Designing a minibinder against the UBC core domain of mimivirus L709

This site asks a binder to cover hydrophobic side chains spread over helices, strands and loops, while accommodating the lysines, amides and exposed backbone among them. The target is the UBC core domain of the probable ubiquitin-conjugating enzyme E2 L709 from Acanthamoeba polyphaga mimivirus, and the binder has 64 residues in three helices.

Target sequence: NVHKRVIKDINDGMKNLKQEFGIYLAPEEDDFYKVHFILQGPEGTPFEGGLYHGMIRLNNDHPFRPPNLHMITPSGRFEAEKYPISPNSRGICTTATSFHPESWTSMNNLETVLKGFVSLMCDPYDGGVGAVKSTDTQVKKLAQDSLTHIGNDLMVQKLF

Starting binder: MTLRELAEELLEQAEMLSEDDRQEFRDSWDDGIANGESVAEVAKKFMLGVLRLNGKKAYRAAFF

Computed backbone of the complex, before any changes:
């Protein structure tokens, strides 16, 4: 049913993440708890120029329990999952996802989750769960390839 | 706050929507009620639709 805090977090995230980070959100057609995003690769990283589709699966108890964060577009640093995302998948380990419930508070929202992920993309020493070990050259190639992947992504075409 | 009030607040905050878009959402709400859908069902469709259209237009303004 309708959950006021989930709706607020999606709406606020749409505004703030676009303005600050050029990140665009859309909920799935019938489910507020599955929030897709399009993320631009941060400047000064090997992801620069890339465009990546991912999804945040909010817990039914949002904001009291953390979400799962999933990347769908291949990046070379984060495991790419094929849509539809298995409900058993926990996705990428960050301090703002279900891998670290001890770090989560109800003050977190979609903005803090995705800001944390951008920070992780900017960190040259990434070793968390869901990480893939690729060279910077491979990451840069996948950033170029990502535009084709986004253009062929049926979920992106439907939601965006 | 009622579901209708929440939905209207969301609609007003959806910066990418035209006034025609907004009126279409309001008309669709009224049609759903008239066709016997519950307020909860109509509100869910309304708010998902508003968020999706607003997000879609924001993305397309940036990349198309």
């Amino acid at each position: 049913n309708v959950h006021k805090r989930v709706i607020k977090d999606i709406n606020d995230g749409m505004k703030n993440l676009k303005q600050e980070f050029g990140i665009y959100l859309a909920p799935e057609e019938d489910d507020f708890y599955k929030v897709h995003f399009i993320l631009q690769g941060p400047e000064g990283t090997p992801f620069e120029g890339g465009l990546y589709h991912g999804m945040i699966r909010l817990n039914n108890d949002h904001p009291f329990r953390p979400p799962n964060l999933h990347m769908i577009t291949p990046s070379g640093r984060f495991e790419a999952e094929k849509y539809p995302i298995s409900p058993n998948s926990r996705g990428i380990c960050t301090t703002a996802t279900s891998f670290h419930p001890e770090s989560w508070t109800s003050m977190n929202n979609l903005e803090t989750v995705l800001k944390g992920f951008v920070s992780l993309m900017c960190d040259p020493y990434d070793g968390g769960v869901g990480a893939v070990k690729s060279t910077d050259t491979q990451v840069k190639k996948l950033a170029q390839d990502s535009l084709t992947h986004i253009g062929n992504d049926l979920m992106v075409q439907k939601l965006f | 706050m009622t579901l209708r009030e929440l939905a209207e607040e969301l609609l007003e905050q959806a910066e990418m929507l035209s006034e025609d878009d907004r009126q279409e959402f309001r008309d669709s709400w009224d049609d759903g009620i008239a066709n016997g859908e519950s307020v909860a069902e109509v509100a869910k469709k309304f708010m998902l639709g508003v968020l999706r259209l607003n997000g879609k237009k924001a993305y397309r303004a940036a990349f198309f």

At the start, binder helix 1 lies against target V2, K4, I7 and N11, while helix 3 runs from the patch around target F32 to the one around Y24 and F160. Each trial edits the reference, meaning the best design so far. Every structure and effect reported here comes from prediction rather than measurement.

Trial 1 makes the edit M16E, which is predicted to be slightly beneficial. The methionine in this binder loop only grazes target K18, whereas glutamate forms a salt bridge with it. Pairing the charges probably explains the gain, and the edit enters the reference.

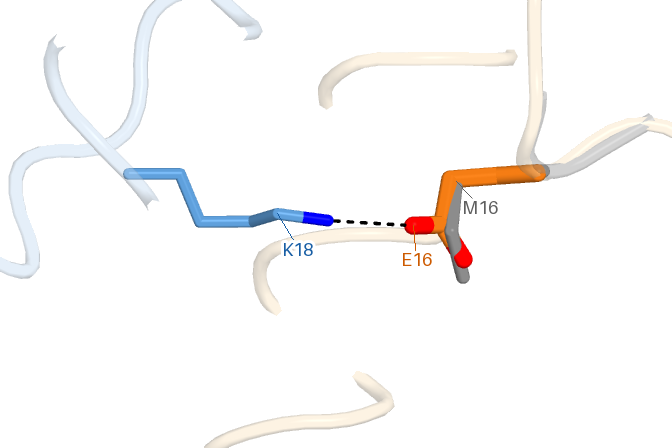
M16E beside target K18, with the old side chain in gray, the new one in orange and target residues in blue. These views use one predicted model apiece and draw its polar contacts as dashes; the description keeps to bonds found in a majority of the models.

Trial 2 combines E16M, D31R, E37M and K56R, and the set is predicted to be neutral. The salt bridge to target K18 is lost, but binder R56 keeps the packing against target F160 and adds a hydrogen bond to the backbone of K158. These changes may offset each other. Binder positions 31 and 37 make no lasting contact, and the reference stands.

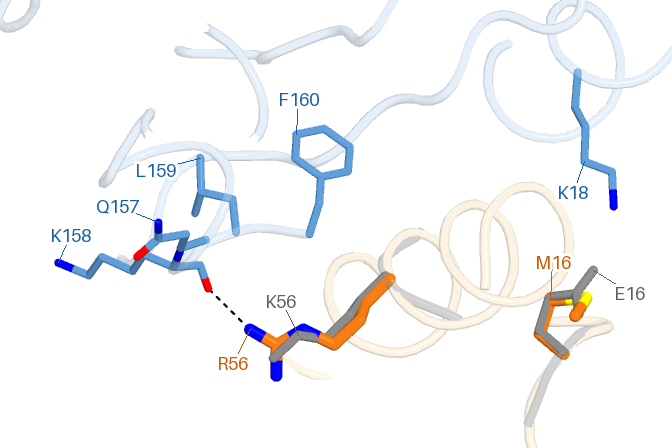
K56R and E16M with target K18, K158, L159 and F160.

Trial 3 pairs E16M with G55A, for a deleterious predicted effect. The salt bridge to target K18 goes again. In helix 3, the new methyl group meets target A26, while binder L51 loses target M14 and binder A58 loses target Y24. Glycine may let the helix sit closer, though its part is not isolated. Neither edit is kept.

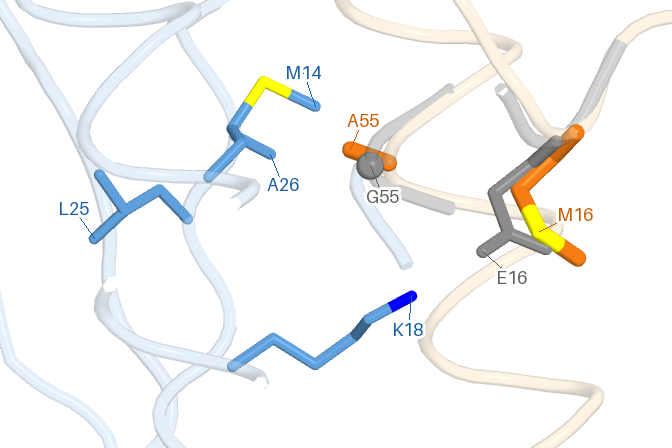
G55A and E16M with target M14, K18, L25 and A26.

Trial 4 introduces L3W, Q13Y, A58I and Y59L, together predicted to be strongly deleterious. In the reference, binder L3 touches target V2, Q13 hydrogen-bonds to target N11, A58 meets target Y24, and Y59 lies against target Y24, I38 and F160. The edited binder cannot be placed reliably, so no single contact can be blamed, and the set is dropped.

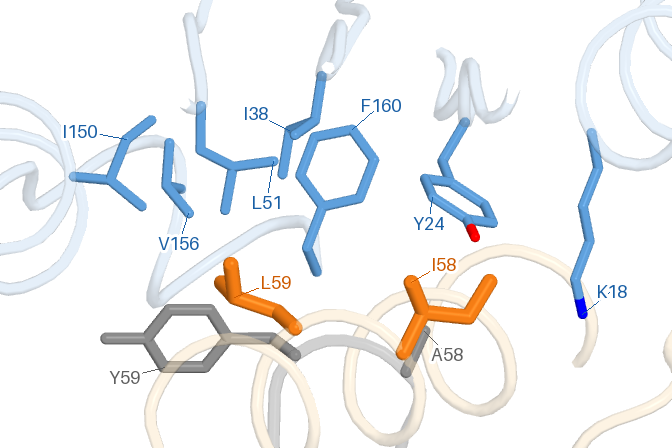
Y59L and A58I near target Y24, I38 and F160, with the old binder overlaid on the new pose.

Trial 5, N35A, is predicted to be neutral. Neither side chain at this helix 2 position holds a contact with the target, which fits the result, although binder M47 loses its contact with target F32. The reference is unchanged.

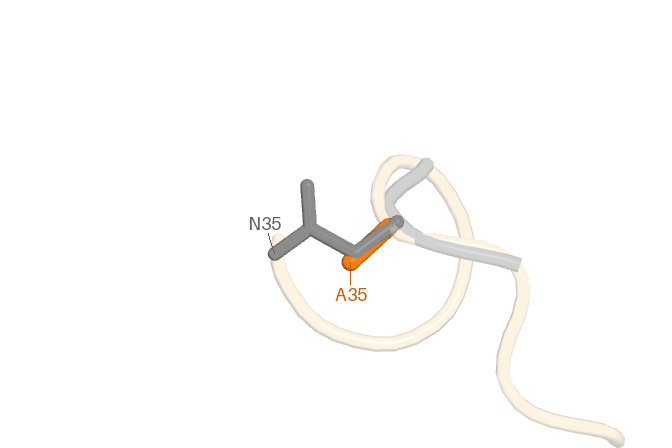
N35A, with no target residue near enough to draw.

Trial 6 makes L6E and M47I, and the prediction is neutral. Binder E6 still lies against target K4 and adds a salt bridge to it. In helix 3, the shorter, branched I47 keeps target I7 and F32 but no longer reaches V2. A gain may cancel a loss, or both may matter little. The pair is not adopted.

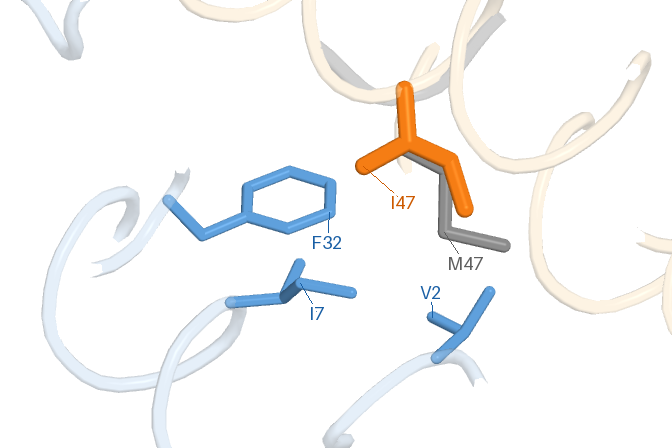
M47I with target V2, I7 and F32.

Trial 7 brings together M47I, L51W, Y59F and R60F, and is predicted to be strongly deleterious. Binder W51 retains the leucine's partners, target I10, N11, M14, P27 and F32, and adds I7 and a hydrogen bond to N11. Around it, however, binder I47, L48 and L10 lose target F32, P27 and I7 respectively, suggesting that the large ring crowds its neighbors. Binder F59 keeps the tyrosine's packing, while F60 gives up the arginine's hydrogen bond to the backbone of target F160. These effects cannot be separated, and all four edits are discarded.

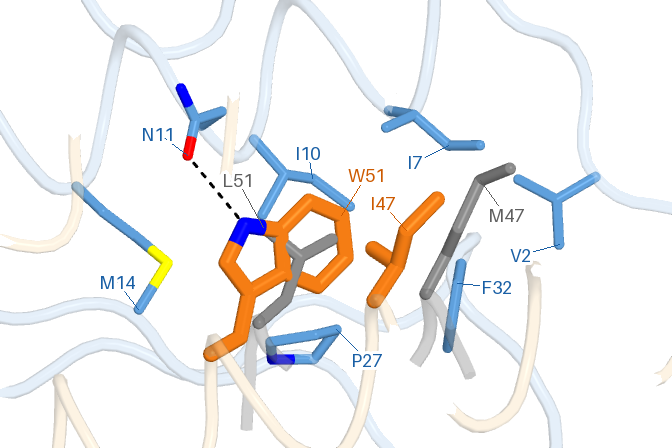
L51W and M47I with target I7, I10, N11, M14, P27 and F32.

Trial 8 applies L6E, F25I, K56A and F63I, a combination predicted to be beneficial. Binder E6 forms a salt bridge with target K4, A56 still meets target F160, and I63 keeps target Q40 and L51 while releasing Y24. Binder position 25 has no lasting contact before or after. The unedited binder R52 moves from target P27 and E29 to L159, where it packs and hydrogen-bonds to the backbone. Smaller side chains may let helix 3 settle differently, but no edit can be credited alone. All four enter the reference.

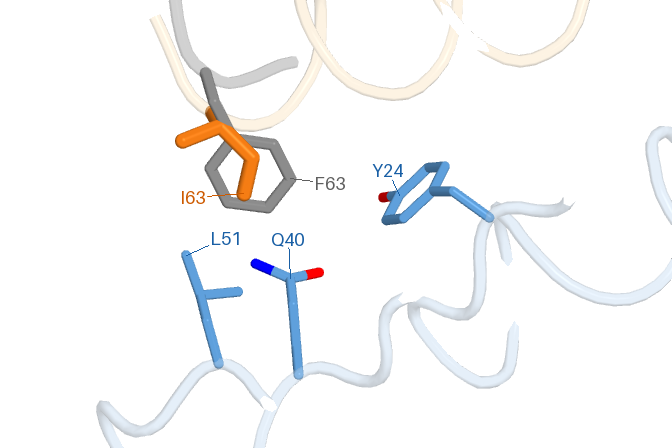
F63I with target Y24, Q40 and L51.

Trial 9 tests E6Q, E12M, M47N and F64A, with a deleterious predicted outcome. Binder Q6 touches target K4 without the charge pairing, and N47 puts a polar amide against hydrophobic target I7 and F32, probably a poorer match than methionine. Binder R52 also shifts from target L159 to the backbone of K158. Binder positions 12 and 64 stay out of steady contact, and the reference is retained.

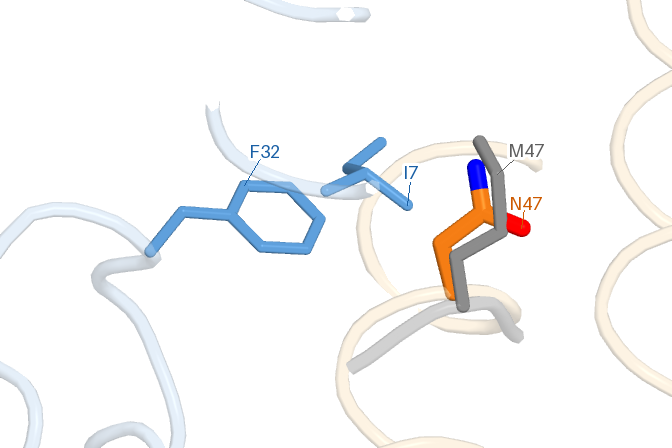
M47N with target I7 and F32.

Trial 10 couples E6Q with R60F and is predicted to be strongly deleterious. The edits remove the charge that pairs with target K4 and the arginine that bonds to the backbone of target F160, and no reliable placement emerges. R60F also appears in trial 7, which casts suspicion on it, but it is never tested alone. Both edits are dropped.

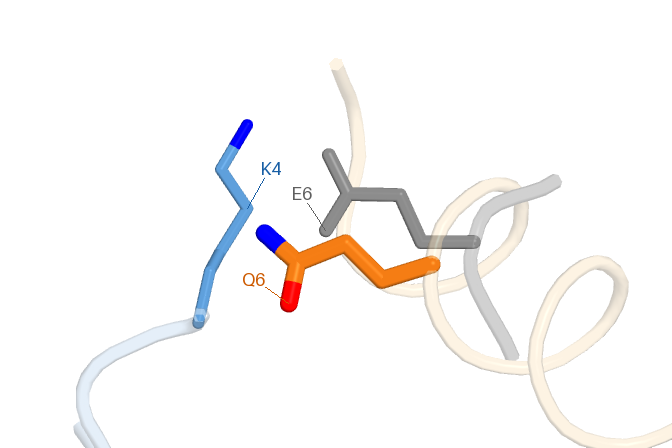
E6Q beside target K4.

Trial 11 makes the single edit Q13H, predicted to be deleterious. Glutamine in helix 1 hydrogen-bonds to target N11, which histidine hardly reaches. The flexible amide probably meets a geometry that the ring cannot, and binder Q13 stays.

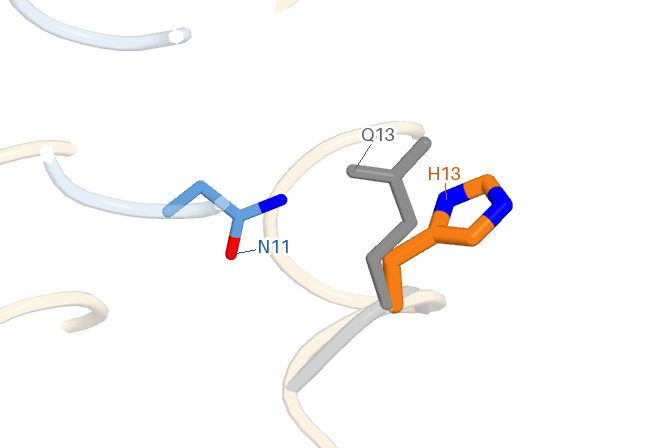
Q13H beside target N11.

Trial 12 changes helix 3 with K44F, L48N, L51E and R52I, and the predicted effect is strongly deleterious. In the reference, the two leucines cover the patch around target P27 and F32, flanked by binder K44 on target V2 and binder R52 on target L159. The variant has no dependable pose and is set aside. Burying an amide and a charge on that patch would plausibly be costly, although the flanking edits may contribute.

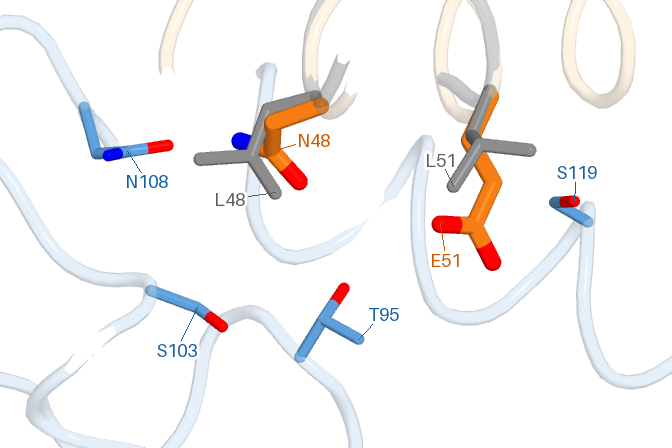
L51E and L48N near target T95, S103, N108 and S119, with the old binder overlaid on the new pose.

Trial 13, A58I with A62L, is predicted to be deleterious. Both larger helix 3 side chains press against target K18 and Y24, and I58 also reaches target M14, but binder E16 loses its salt bridge to K18. The added bulk may displace that lysine at a cost the extra packing does not repay. The alanines remain.

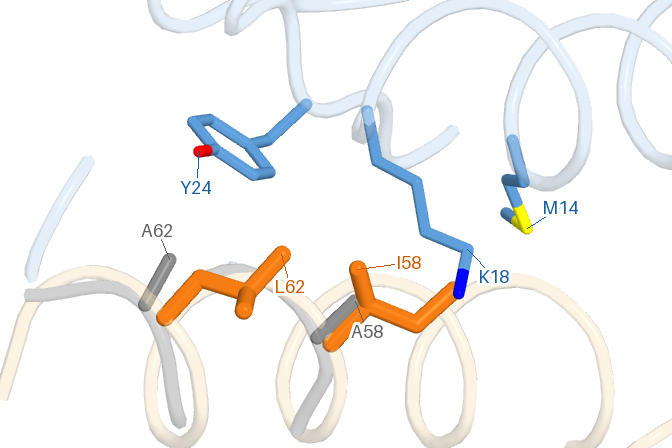
A58I and A62L with target M14, K18 and Y24.

Trial 14 makes R52F alone, and the prediction is strongly deleterious. The arginine lies against target L159 and bonds to its backbone, while the phenylalanine variant cannot be placed with confidence. A long, flexible hydrogen-bond donor appears to suit this spot far better than a rigid nonpolar ring, and binder R52 is kept.

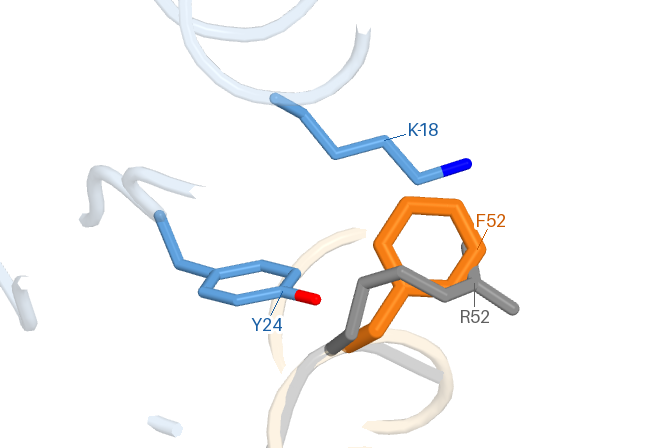
R52F near target K18 and Y24, with the old binder overlaid on the new pose.

Trial 15 pairs V39E with E41Q and is predicted to be slightly beneficial. Neither position, early in helix 3, holds a target contact before or after. Elsewhere, binder K44 moves from target V2 to F32, and binder E6 loses its salt bridge to target K4. The contacts do not explain the gain. Both edits are carried forward.

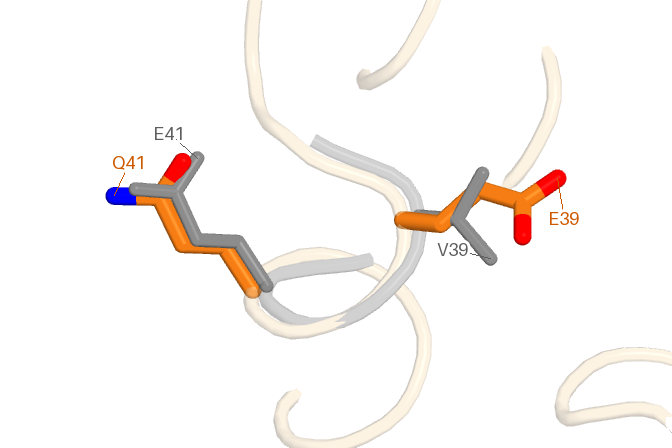
V39E and E41Q, with no target residue near enough to draw.

The best design is the one from trial 15, carrying L6E, M16E, F25I, V39E, E41Q, K56A and F63I. It is predicted to be far better than the start, with a confidently modelled interface.

Final binder: MTLREEAEELLEQAEELSEDDRQEIRDSWDDGIANGESEAQVAKKFMLGVLRLNGAKAYRAAIF

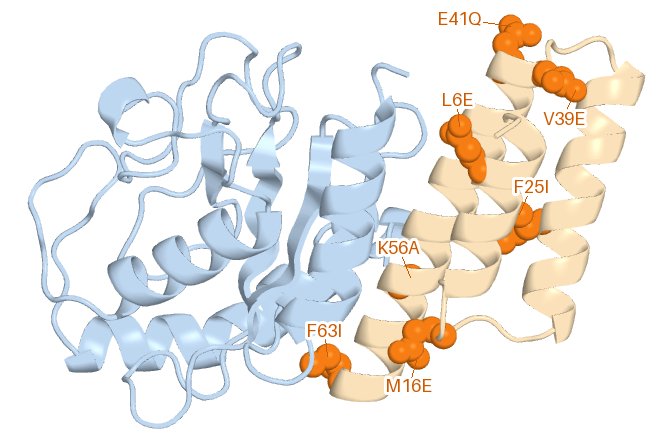
The final complex, with the target in pale blue, the binder in pale orange and side chains that differ from the start as orange spheres.

The predictions favor a binder whose helix 3 carries most of the interface. Moderately sized nonpolar side chains at binder 47, 48 and 51 cover the patch around target F32, while Y59 lies against target Y24, I38 and F160. Arginines at binder 52 and 60 bond to the backbone of target L159 and F160, with the clearer evidence for 52. Outside that helix, the predictions favor glutamine at binder 13 for target N11 and, modestly, glutamate at 16 for target K18, whereas the salt bridge to target K4 appears dispensable.

Single edits argue against phenylalanine at binder 52 and histidine at 13. Combined edits suggest, less firmly, keeping binder 55, 58 and 62 small, and avoiding polar groups at 47, 48 and 51, tryptophan at 51 and phenylalanine at 60.